User: Which surface of the target does this binder cover? The target is the type I-E CRISPR-associated protein Cse2/CasB from Pseudomonadota, and the binder is a 93-residue minibinder.

Target sequence: MSQQKKPDFMRLYQQYTELKPGLKAELRRLAEPDDLANVPAFYHLLNGHAGDRKMKRLIFCLPTIKNHVEGITLGQALAKAGVSEKRLFLVIRSEFPNDIIQLRRLLKMAEPNLDWPQLAQSLYWWGQSNKQSILEDYFFYQNSKSDN

Starting binder sequence: GEEERRRRYRESRRHFLLLSRIAVRIKERQREAAGPGRPAHHRELARHLAEFQRRAARAFARHASDPGALELLFRIFRDFVRSERDARRRALQ

Here is the predicted structure of the unmutated complex.
């Protein structure tokens, strides 16, 4: 009978941006998603959701997004930032937690402007179809950059 | 042992299918972006996809349970992506 609702992704983004700097720093220092279990801010950001793998993927990557910009996909943002193909392939071929660890490393370096709710949806329902979409957009939008 | 070989096979199969779907989608999007007035370019894109499919299927058939199978599949996919990029560069001249 209880209806499991997906998180309000924009509310989560706002809650993160309103955190005190020390709490933001704790979230940004983490090495892997399971480290969130030891961070008080994680439990505050859950908003009634279970602290499960879905929420860990979401909140683990959240601190790396510079600004929400509607319509810019993850693959597009990674292409624009010049993220290496080899590093992206590592994300694609890996399984949890390493795929998410490697993705976050790319995001920390790029600090992209992208559509946060769209990324959050992908992280919450993370799987092979999301990895496919990232690669498709990455290589498509790579066309807008000179190869040499 | 045998359980490890079965695990490698399942992992290889999953990625073979994933990369195959992605390759088709990349070719389709590149063809759409180029438009209908470039038949030689479209033929080149089709050749690159066919080469990927042949190489990936052969690699999977021969090596799916072997250590290094995923590395080989991703290398074949990277070759395809490079060919698509090079074809795109030539079409823009």
């Amino acid at each position: 009978m209880s209806q499991q609702k997906k998180p309000d992704f924009m509310r989560l983004y706002q809650q993160y941006t309103e955190l005190k700097p020390g709490l933001k720093a704790e979230l940004r220092r983490l090495a892997e998603p399971d480290d969130l279990a030891n961070v008080p801010a994680f439990y505050h950001l859950l908003n009634g959701h279970a602290g499960d793998r879905k929420m860990k993927r979401l909140i683990f990557c959240l601190p790396t997004i510079k600004n929400h910009v509607e319509g810019i996909t993850l693959g597009q943002a990674l292409a624009k930032a010049g993220v290496s193909e080899k590093r992206l392939f590592l994300v694609i071929r890996s399984e949890f937690p390493n795929d998410i660890i490697q993705l976050r490393r790319l995001l920390k370096m790029a600090e992209p402007n992208l559509d946060w709710p769209q990324l959050a949806q992908s992280l919450y329902w993370w799987g092979q179809s999301n990895k496919q979409s990232i690669l498709e957009d990455y290589f498509f939008y790579q066309n807008s950059k000179s190869d040499n | 042992g045998e359980e490890e070989r079965r695990r490698r096979y399942r992992e290889s199969r999953r990625h073979f299918l994933l990369l195959s779907r992605i390759a088709v989608r990349i070719k389709e999007r590149q063809r759409e972006a180029a438009g209908p007035g470039r038949p030689a370019h479209h033929r080149e894109l089709a050749r690159h996809l066919a080469e990927f499919q042949r190489r990936a299927a052969r690699a999977f058939a021969r090596h799916a349970s072997d250590p290094g199978a995923l590395e080989l599949l991703f290398r074949i996919f990277r070759d395809f992506v490079r060919s698509e990029r090079d074809a795109r560069r030539r079409a823009l001249q």

Expert: It covers a mostly helical surface, where the target's hydrophobic Phe89, Leu135, Phe139 and Phe140 lie among charged residues such as Arg93, Glu136 and Asp137. The binder meets it with helices 1 and 3. Every structure and outcome here is a prediction, with no experimental measurement behind it.

User: What would you expect from Phe77Gln in the binder? Compare each candidate with its parent, the best design so far.

Expert: Expect weaker binding, likely. Phe77 on helix 3 rests against the target's Phe89 and Leu135. Polar glutamine probably suits those oily neighbours poorly, though the candidate has no reliable pose to confirm this. Phe77 stays.

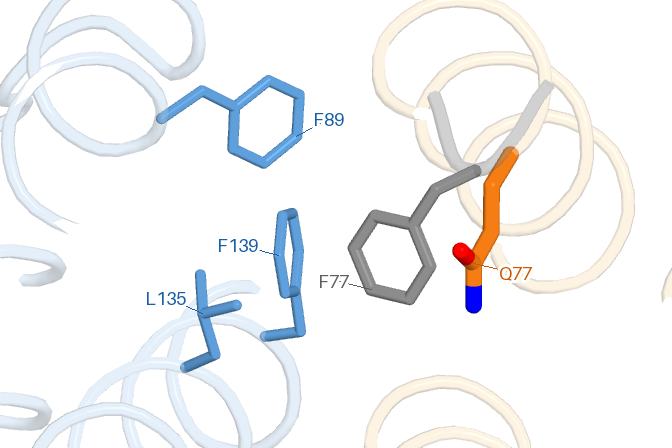
Phe77Gln overlaid on the parent's pose, with the old side chain gray, the new one orange, and target Phe89, Leu135 and Phe139 blue. The close-ups each come from a single predicted structure, whose polar contacts are dashed; the text counts only contacts that most of the models share.

User: Would Arg88Asn count as an affinity-maturing mutation?

Expert: No, it erodes predicted affinity. Arg88 on helix 3 lies against the target's Asn143 and hydrogen bonds to it. Asparagine can also hydrogen bond but may be too short to reach. Its placement is uncertain, and the parent stands.

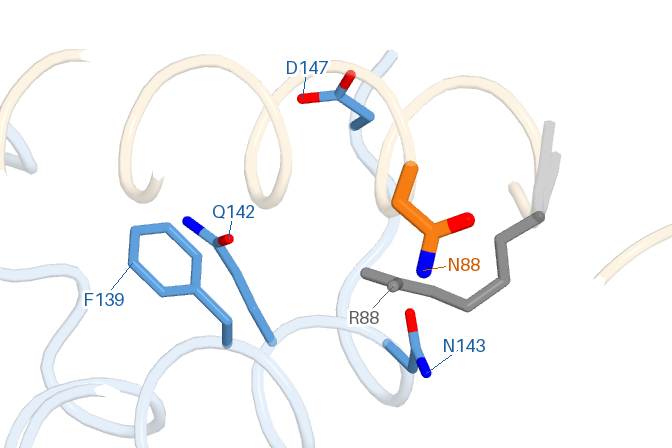
Arg88Asn overlaid on the parent's pose, near target Phe139, Gln142, Asn143 and Asp147.

User: Does the Arg21Glu candidate bind more tightly than the parent?

Expert: No, about as tightly, by prediction. Arg21 on helix 1 only grazes the target's Gln132, whereas glutamate hydrogen bonds to it. That bond may simply replace one made with water, for little net gain. The mutation is not kept.

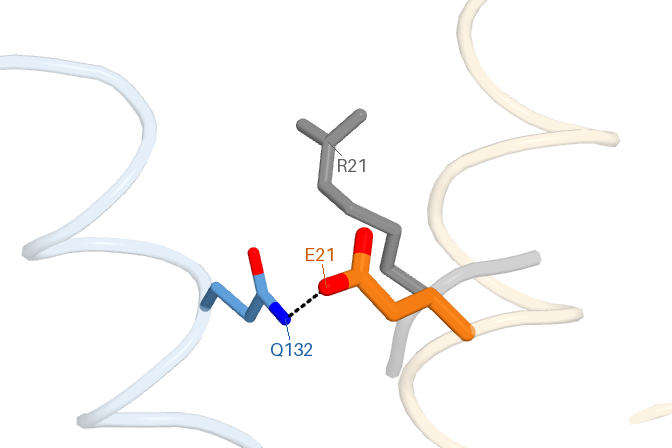
Arg21Glu beside target Gln132.

User: Is Phe77Glu predicted to be the better binder?

Expert: No, predicted worse, so it is dropped. No dependable pose emerges, but it would put a charge where the ring meets the target's Phe89 and Leu135. Both polar replacements fare poorly, suggesting this position needs hydrophobic bulk.

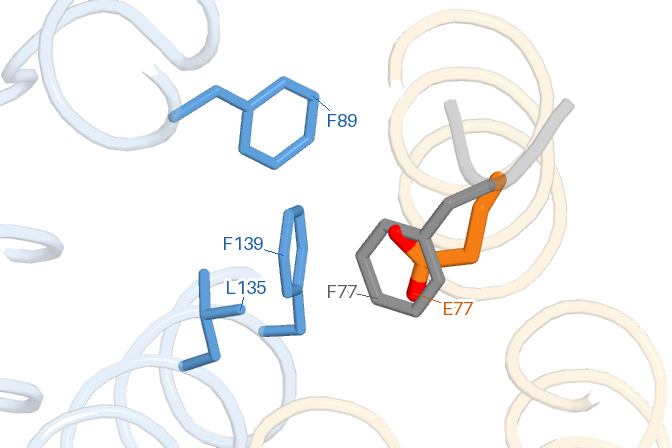
Phe77Glu overlaid on the parent's pose, near target Phe89, Leu135 and Phe139.

User: Is Leu70Met a weaker or stronger partner for the target?

Expert: Weaker, it appears from the prediction. Leu70 on helix 3 only brushes the target's Arg93, and the methionine candidate cannot be placed with confidence. So faint a contact does not explain the loss. Leucine remains.

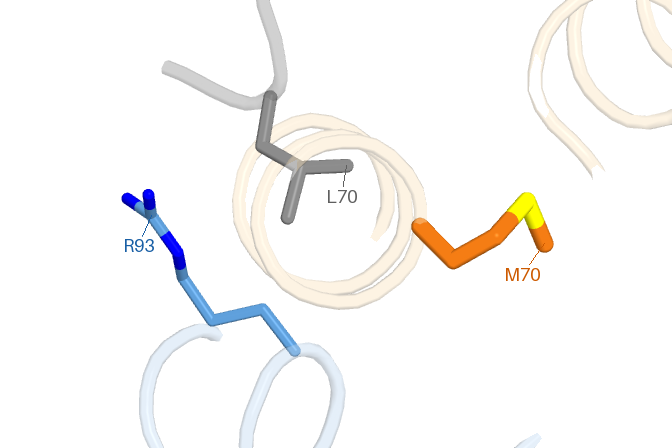
Leu70Met overlaid on the parent's pose, near target Arg93.

User: How does Leu18Tyr affect the thermodynamic favourability of binding?

Expert: Predicted favourability goes down. Leu18 on helix 1 nestles against the target's Gln128 and Gln132. A larger, rigid ring may not fit there, although there is no trustworthy pose to check. The parent keeps leucine.

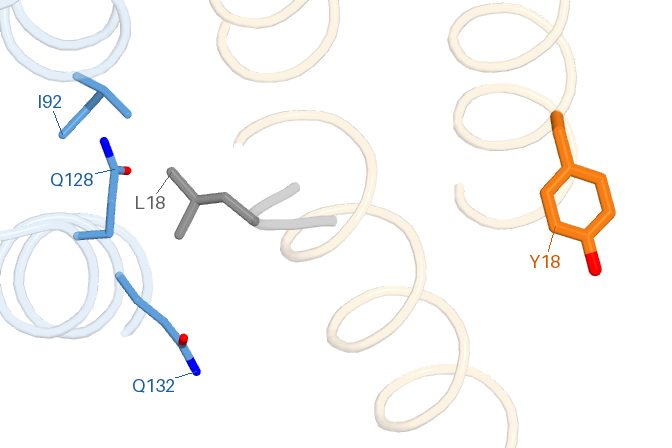
Leu18Tyr overlaid on the parent's pose, near target Ile92, Gln128 and Gln132.

User: What would you expect if Ile26Leu were applied?

Expert: Expect much stronger binding, probably. Ile26 on helix 1 contacts the target's Phe139, while leucine also reaches Glu136 and Phe140. Moving the branch point away from the backbone seems to spread the same hydrophobic volume over more of the patch.

Elsewhere, binder Arg29 gains a salt bridge to target Glu136, and the backbone of binder Val81 hydrogen bonds to target Asn143. Binder Glu11 no longer sits near the target's like-charged Glu95, though some packing against target Ile92 and Leu135 is lost. This candidate becomes the parent.

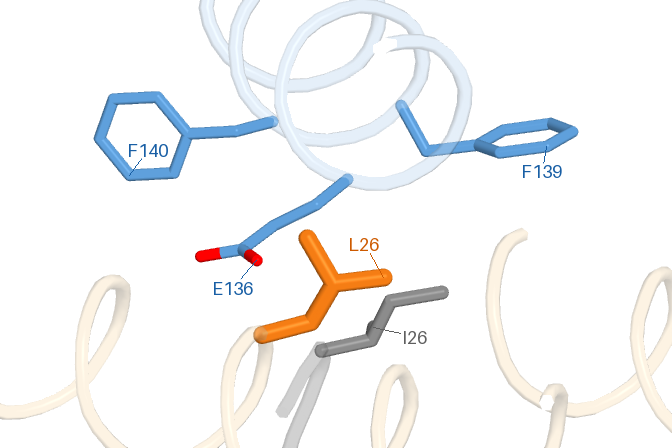
Ile26Leu beside target Glu136, Phe139 and Phe140.

User: Would Leu26Asp mature affinity?

Expert: No, it sharply erodes predicted affinity. Leucine's contacts suggest why, even without a clear pose for aspartate: a short, acidic side chain would face the target's Phe139, Phe140 and equally negative Glu136. Leu26 stays.

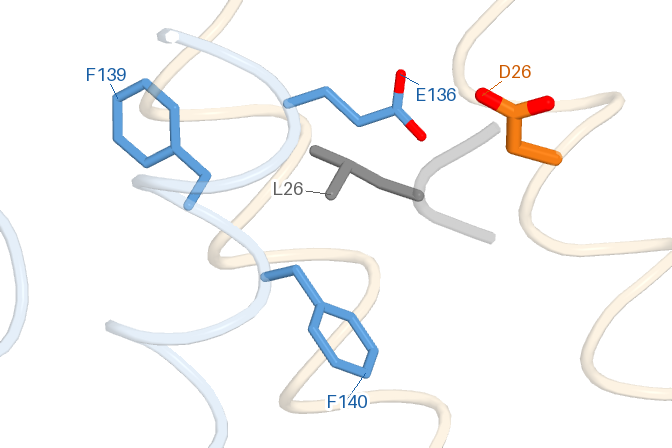
Leu26Asp overlaid on the parent's pose, near target Glu136, Phe139 and Phe140.

User: Does Phe74Ala bind more tightly than the parent?

Expert: No, it is predicted to bind far less tightly. Phe74 on helix 3 leans on the target's Phe89 and Arg93. Alanine's methyl group is probably too small to reach either, and the complex has no well-defined arrangement. The parent is unchanged.

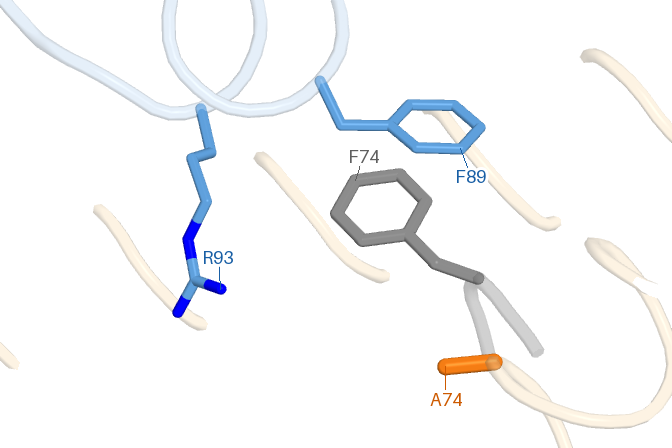
Phe74Ala overlaid on the parent's pose, near target Phe89 and Arg93.

User: Is Pro39Glu predicted to be the better binder?

Expert: No, predicted comparable. Neither residue makes lasting contact with the target from this spot on helix 2, which probably explains the indifference. Proline is retained.

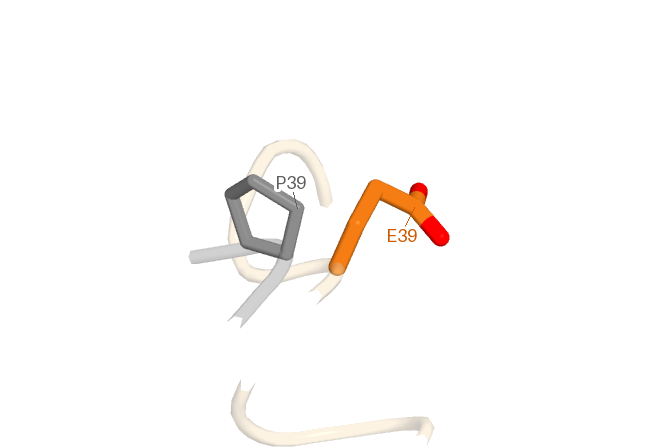
Pro39Glu, with no target residue near enough to draw.

User: Is Phe74Glu a weaker or stronger partner?

Expert: Stronger, the prediction suggests. Glutamate still lies against the target's Phe89 but gives up the ring's packing with Arg93, while binder Leu19 gains contact with Phe89. Its methylene groups may supply the reach alanine lacks, and its charge may suit nearby Arg93, though this model shows no salt bridge between them. Glu74 joins Leu26 in the parent.

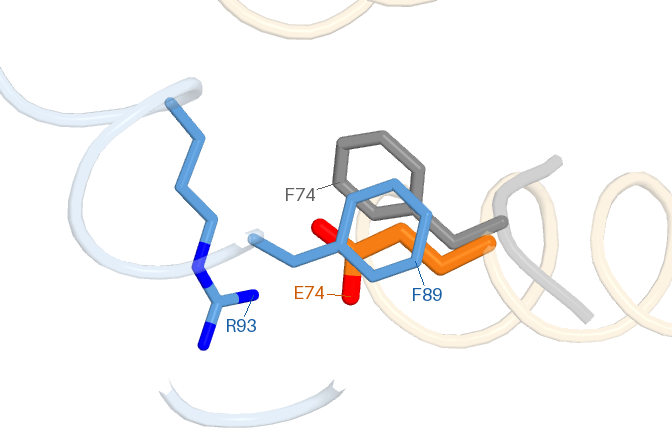
Phe74Glu beside target Phe89 and Arg93.

User: How is the favourability of binding affected by Ile22Val?

Expert: Computed favourability goes up greatly. On helix 1, valine touches the same target residues as isoleucine: Gln132, Leu135 and Glu136. The gains lie elsewhere, with binder Leu18 reaching target Lys131 and Leu135, and binder Arg14 settling against target Glu95. Trimming one carbon may let the helix seat more closely. Val22 is carried forward.

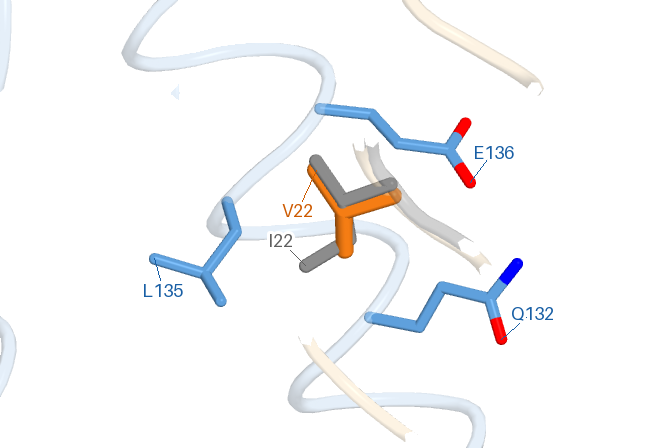
Ile22Val beside target Gln132, Leu135 and Glu136.

User: What would you expect from His15Trp?

Expert: Expect much weaker binding, likely. His15 on helix 1 rests on the target's Arg93, and tryptophan adds Phe89 and Ile92. However, binder Arg14 loses its packing with target Glu95 and Gln128, and binder Leu18 loses target Lys131. The bulky ring may win local contacts by propping its neighbours away. His15 stays.

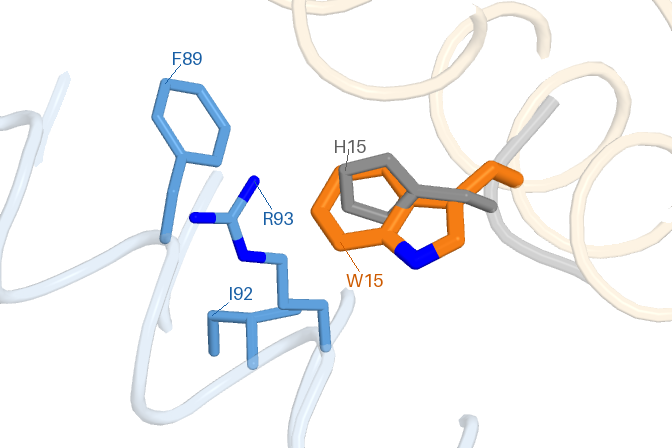
His15Trp beside target Phe89, Ile92 and Arg93.

User: Would Arg29Tyr be affinity-maturing?

Expert: No, predicted affinity falls steeply. Arg29 on helix 1 forms a salt bridge with the target's Asp137 and lies against Phe140. Tyrosine's pose is unresolved, but it cannot supply the positive charge, a plausible cause of the loss. Arginine is kept.

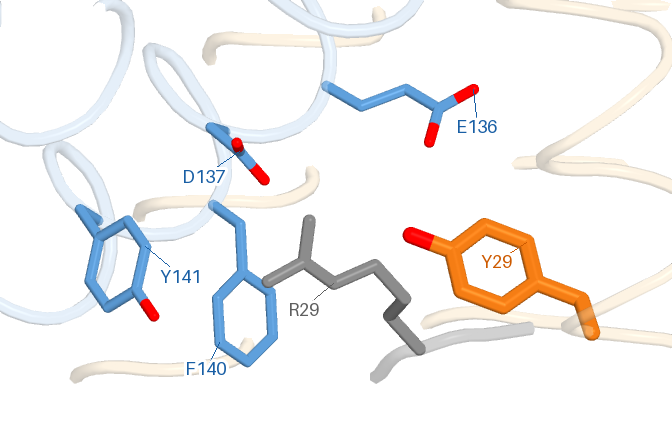
Arg29Tyr overlaid on the parent's pose, near target Glu136, Asp137, Phe140 and Tyr141.

User: Does His15Glu bind more tightly than the parent?

Expert: No, far less tightly in the prediction. Histidine's contact with target Arg93 might seem to invite an acid, yet no convincing pose results. Since tryptophan also does badly, the site may prefer a compact, largely neutral ring. The parent stands.

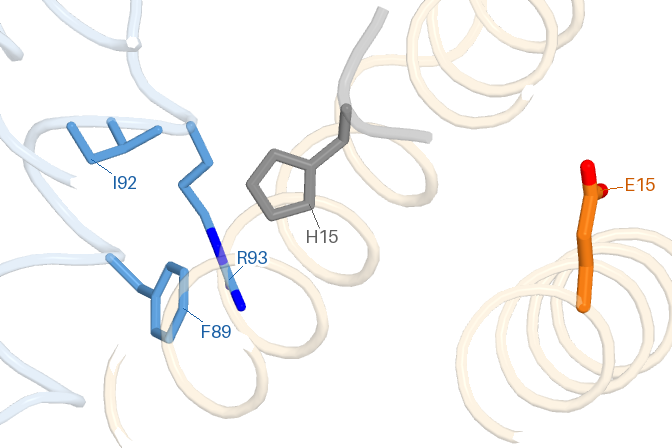
His15Glu overlaid on the parent's pose, near target Phe89, Ile92 and Arg93.

User: Is Glu74Gln predicted to be the better binder?

Expert: No, predicted worse. In the current parent, Glu74 both touches the target's Phe89 and forms a salt bridge with Arg93. Similarly sized glutamine keeps the packing but loses the bridge, suggesting that the charge matters. Glu74 remains.

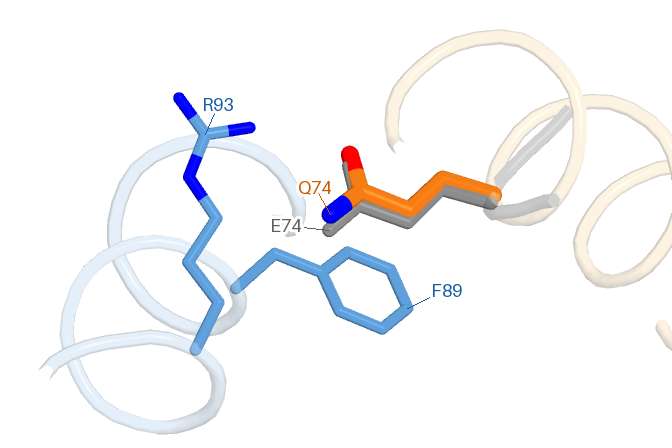
Glu74Gln beside target Phe89 and Arg93.

User: Is Leu92Tyr a weaker or stronger partner?

Expert: Apparently neither, as modelled. At the end of helix 3, either side chain meets the target's Asp147, so the ring seems to add little. Binder Ala33 gains contact with target Phe140 without evident benefit, and the mutation is left out.

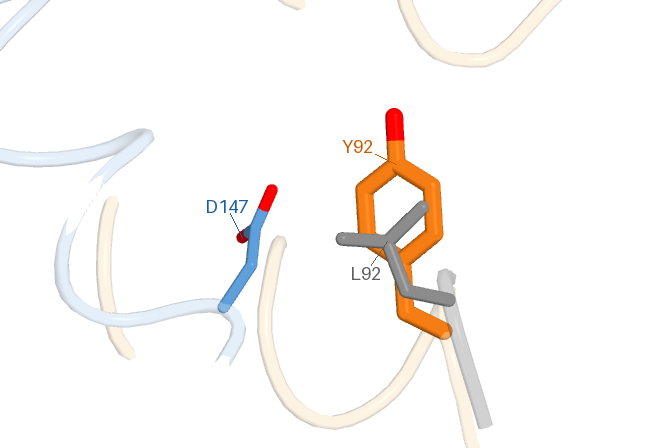
Leu92Tyr beside target Asp147.

User: How does Arg78Leu affect the favourability of binding?

Expert: It is essentially unaffected in the prediction. Arg78 on helix 3 forms a salt bridge with the target's Glu85, whereas leucine fits against Glu85, Phe89 and Phe139. Hydrophobic contact may roughly repay the lost charge pairing. Arg78 stays.

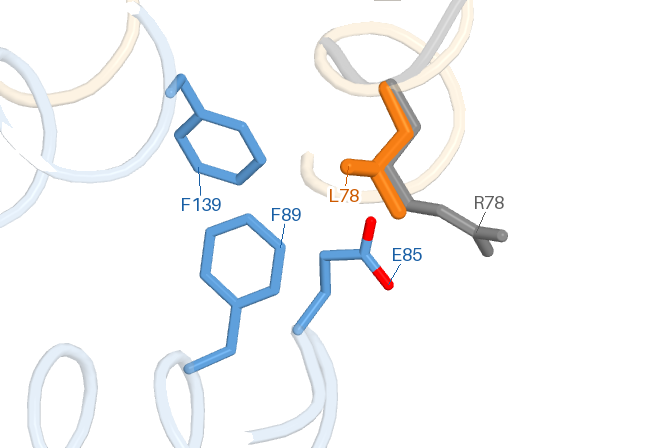
Arg78Leu beside target Glu85, Phe89 and Phe139.

User: Which candidate ranks best overall?

Expert: The one combining Ile22Val, Ile26Leu and Phe74Glu, which is predicted to bind far better than the starting design.

Its sequence: GEEERRRRYRESRRHFLLLSRVAVRLKERQREAAGPGRPAHHRELARHLAEFQRRAARAFARHASDPGALELLERIFRDFVRSERDARRRALQ

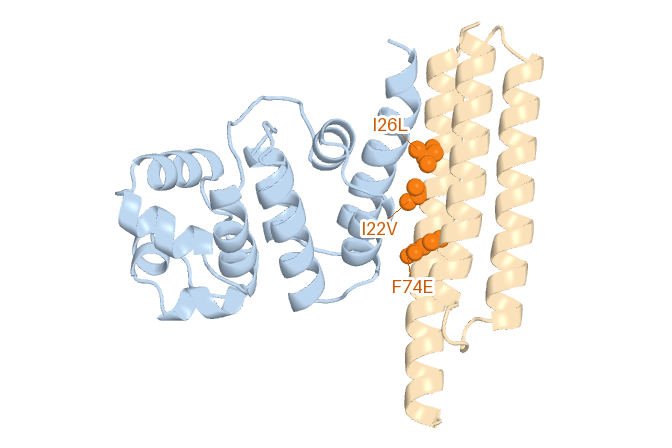
The whole final complex, with the target pale blue, the binder pale orange, and side chains that differ from the start as orange spheres.

User: What does this target want from a binder?

Expert: On binder helix 1, the predictions favour closely fitted aliphatic side chains: Leu18 and the small Val22 against target Gln132 and Leu135, and Leu26 against target Phe139 and Phe140. Flanking them, they favour a compact His15 beside target Arg93 and a positive Arg29 paired with target Asp137.

On helix 3, they favour hydrophobic Phe77 against target Phe89 and Phe139, and an acidic Glu74 that reaches both Phe89 and Arg93. The long Arg88, which pairs with target Asp147 in the best design, is preferred to asparagine, and Leu70 to methionine. Binder positions 21, 39, 78 and 92 tolerate the replacements tried.

The predictions argue against polar or acidic replacements at binder position 77, acids at 15 or 26, larger rings at 15 or 18, a tiny side chain at 74, and trading away the charge at 29. Extra contacts at one residue are no guarantee of better predicted binding, especially when its neighbours lose theirs.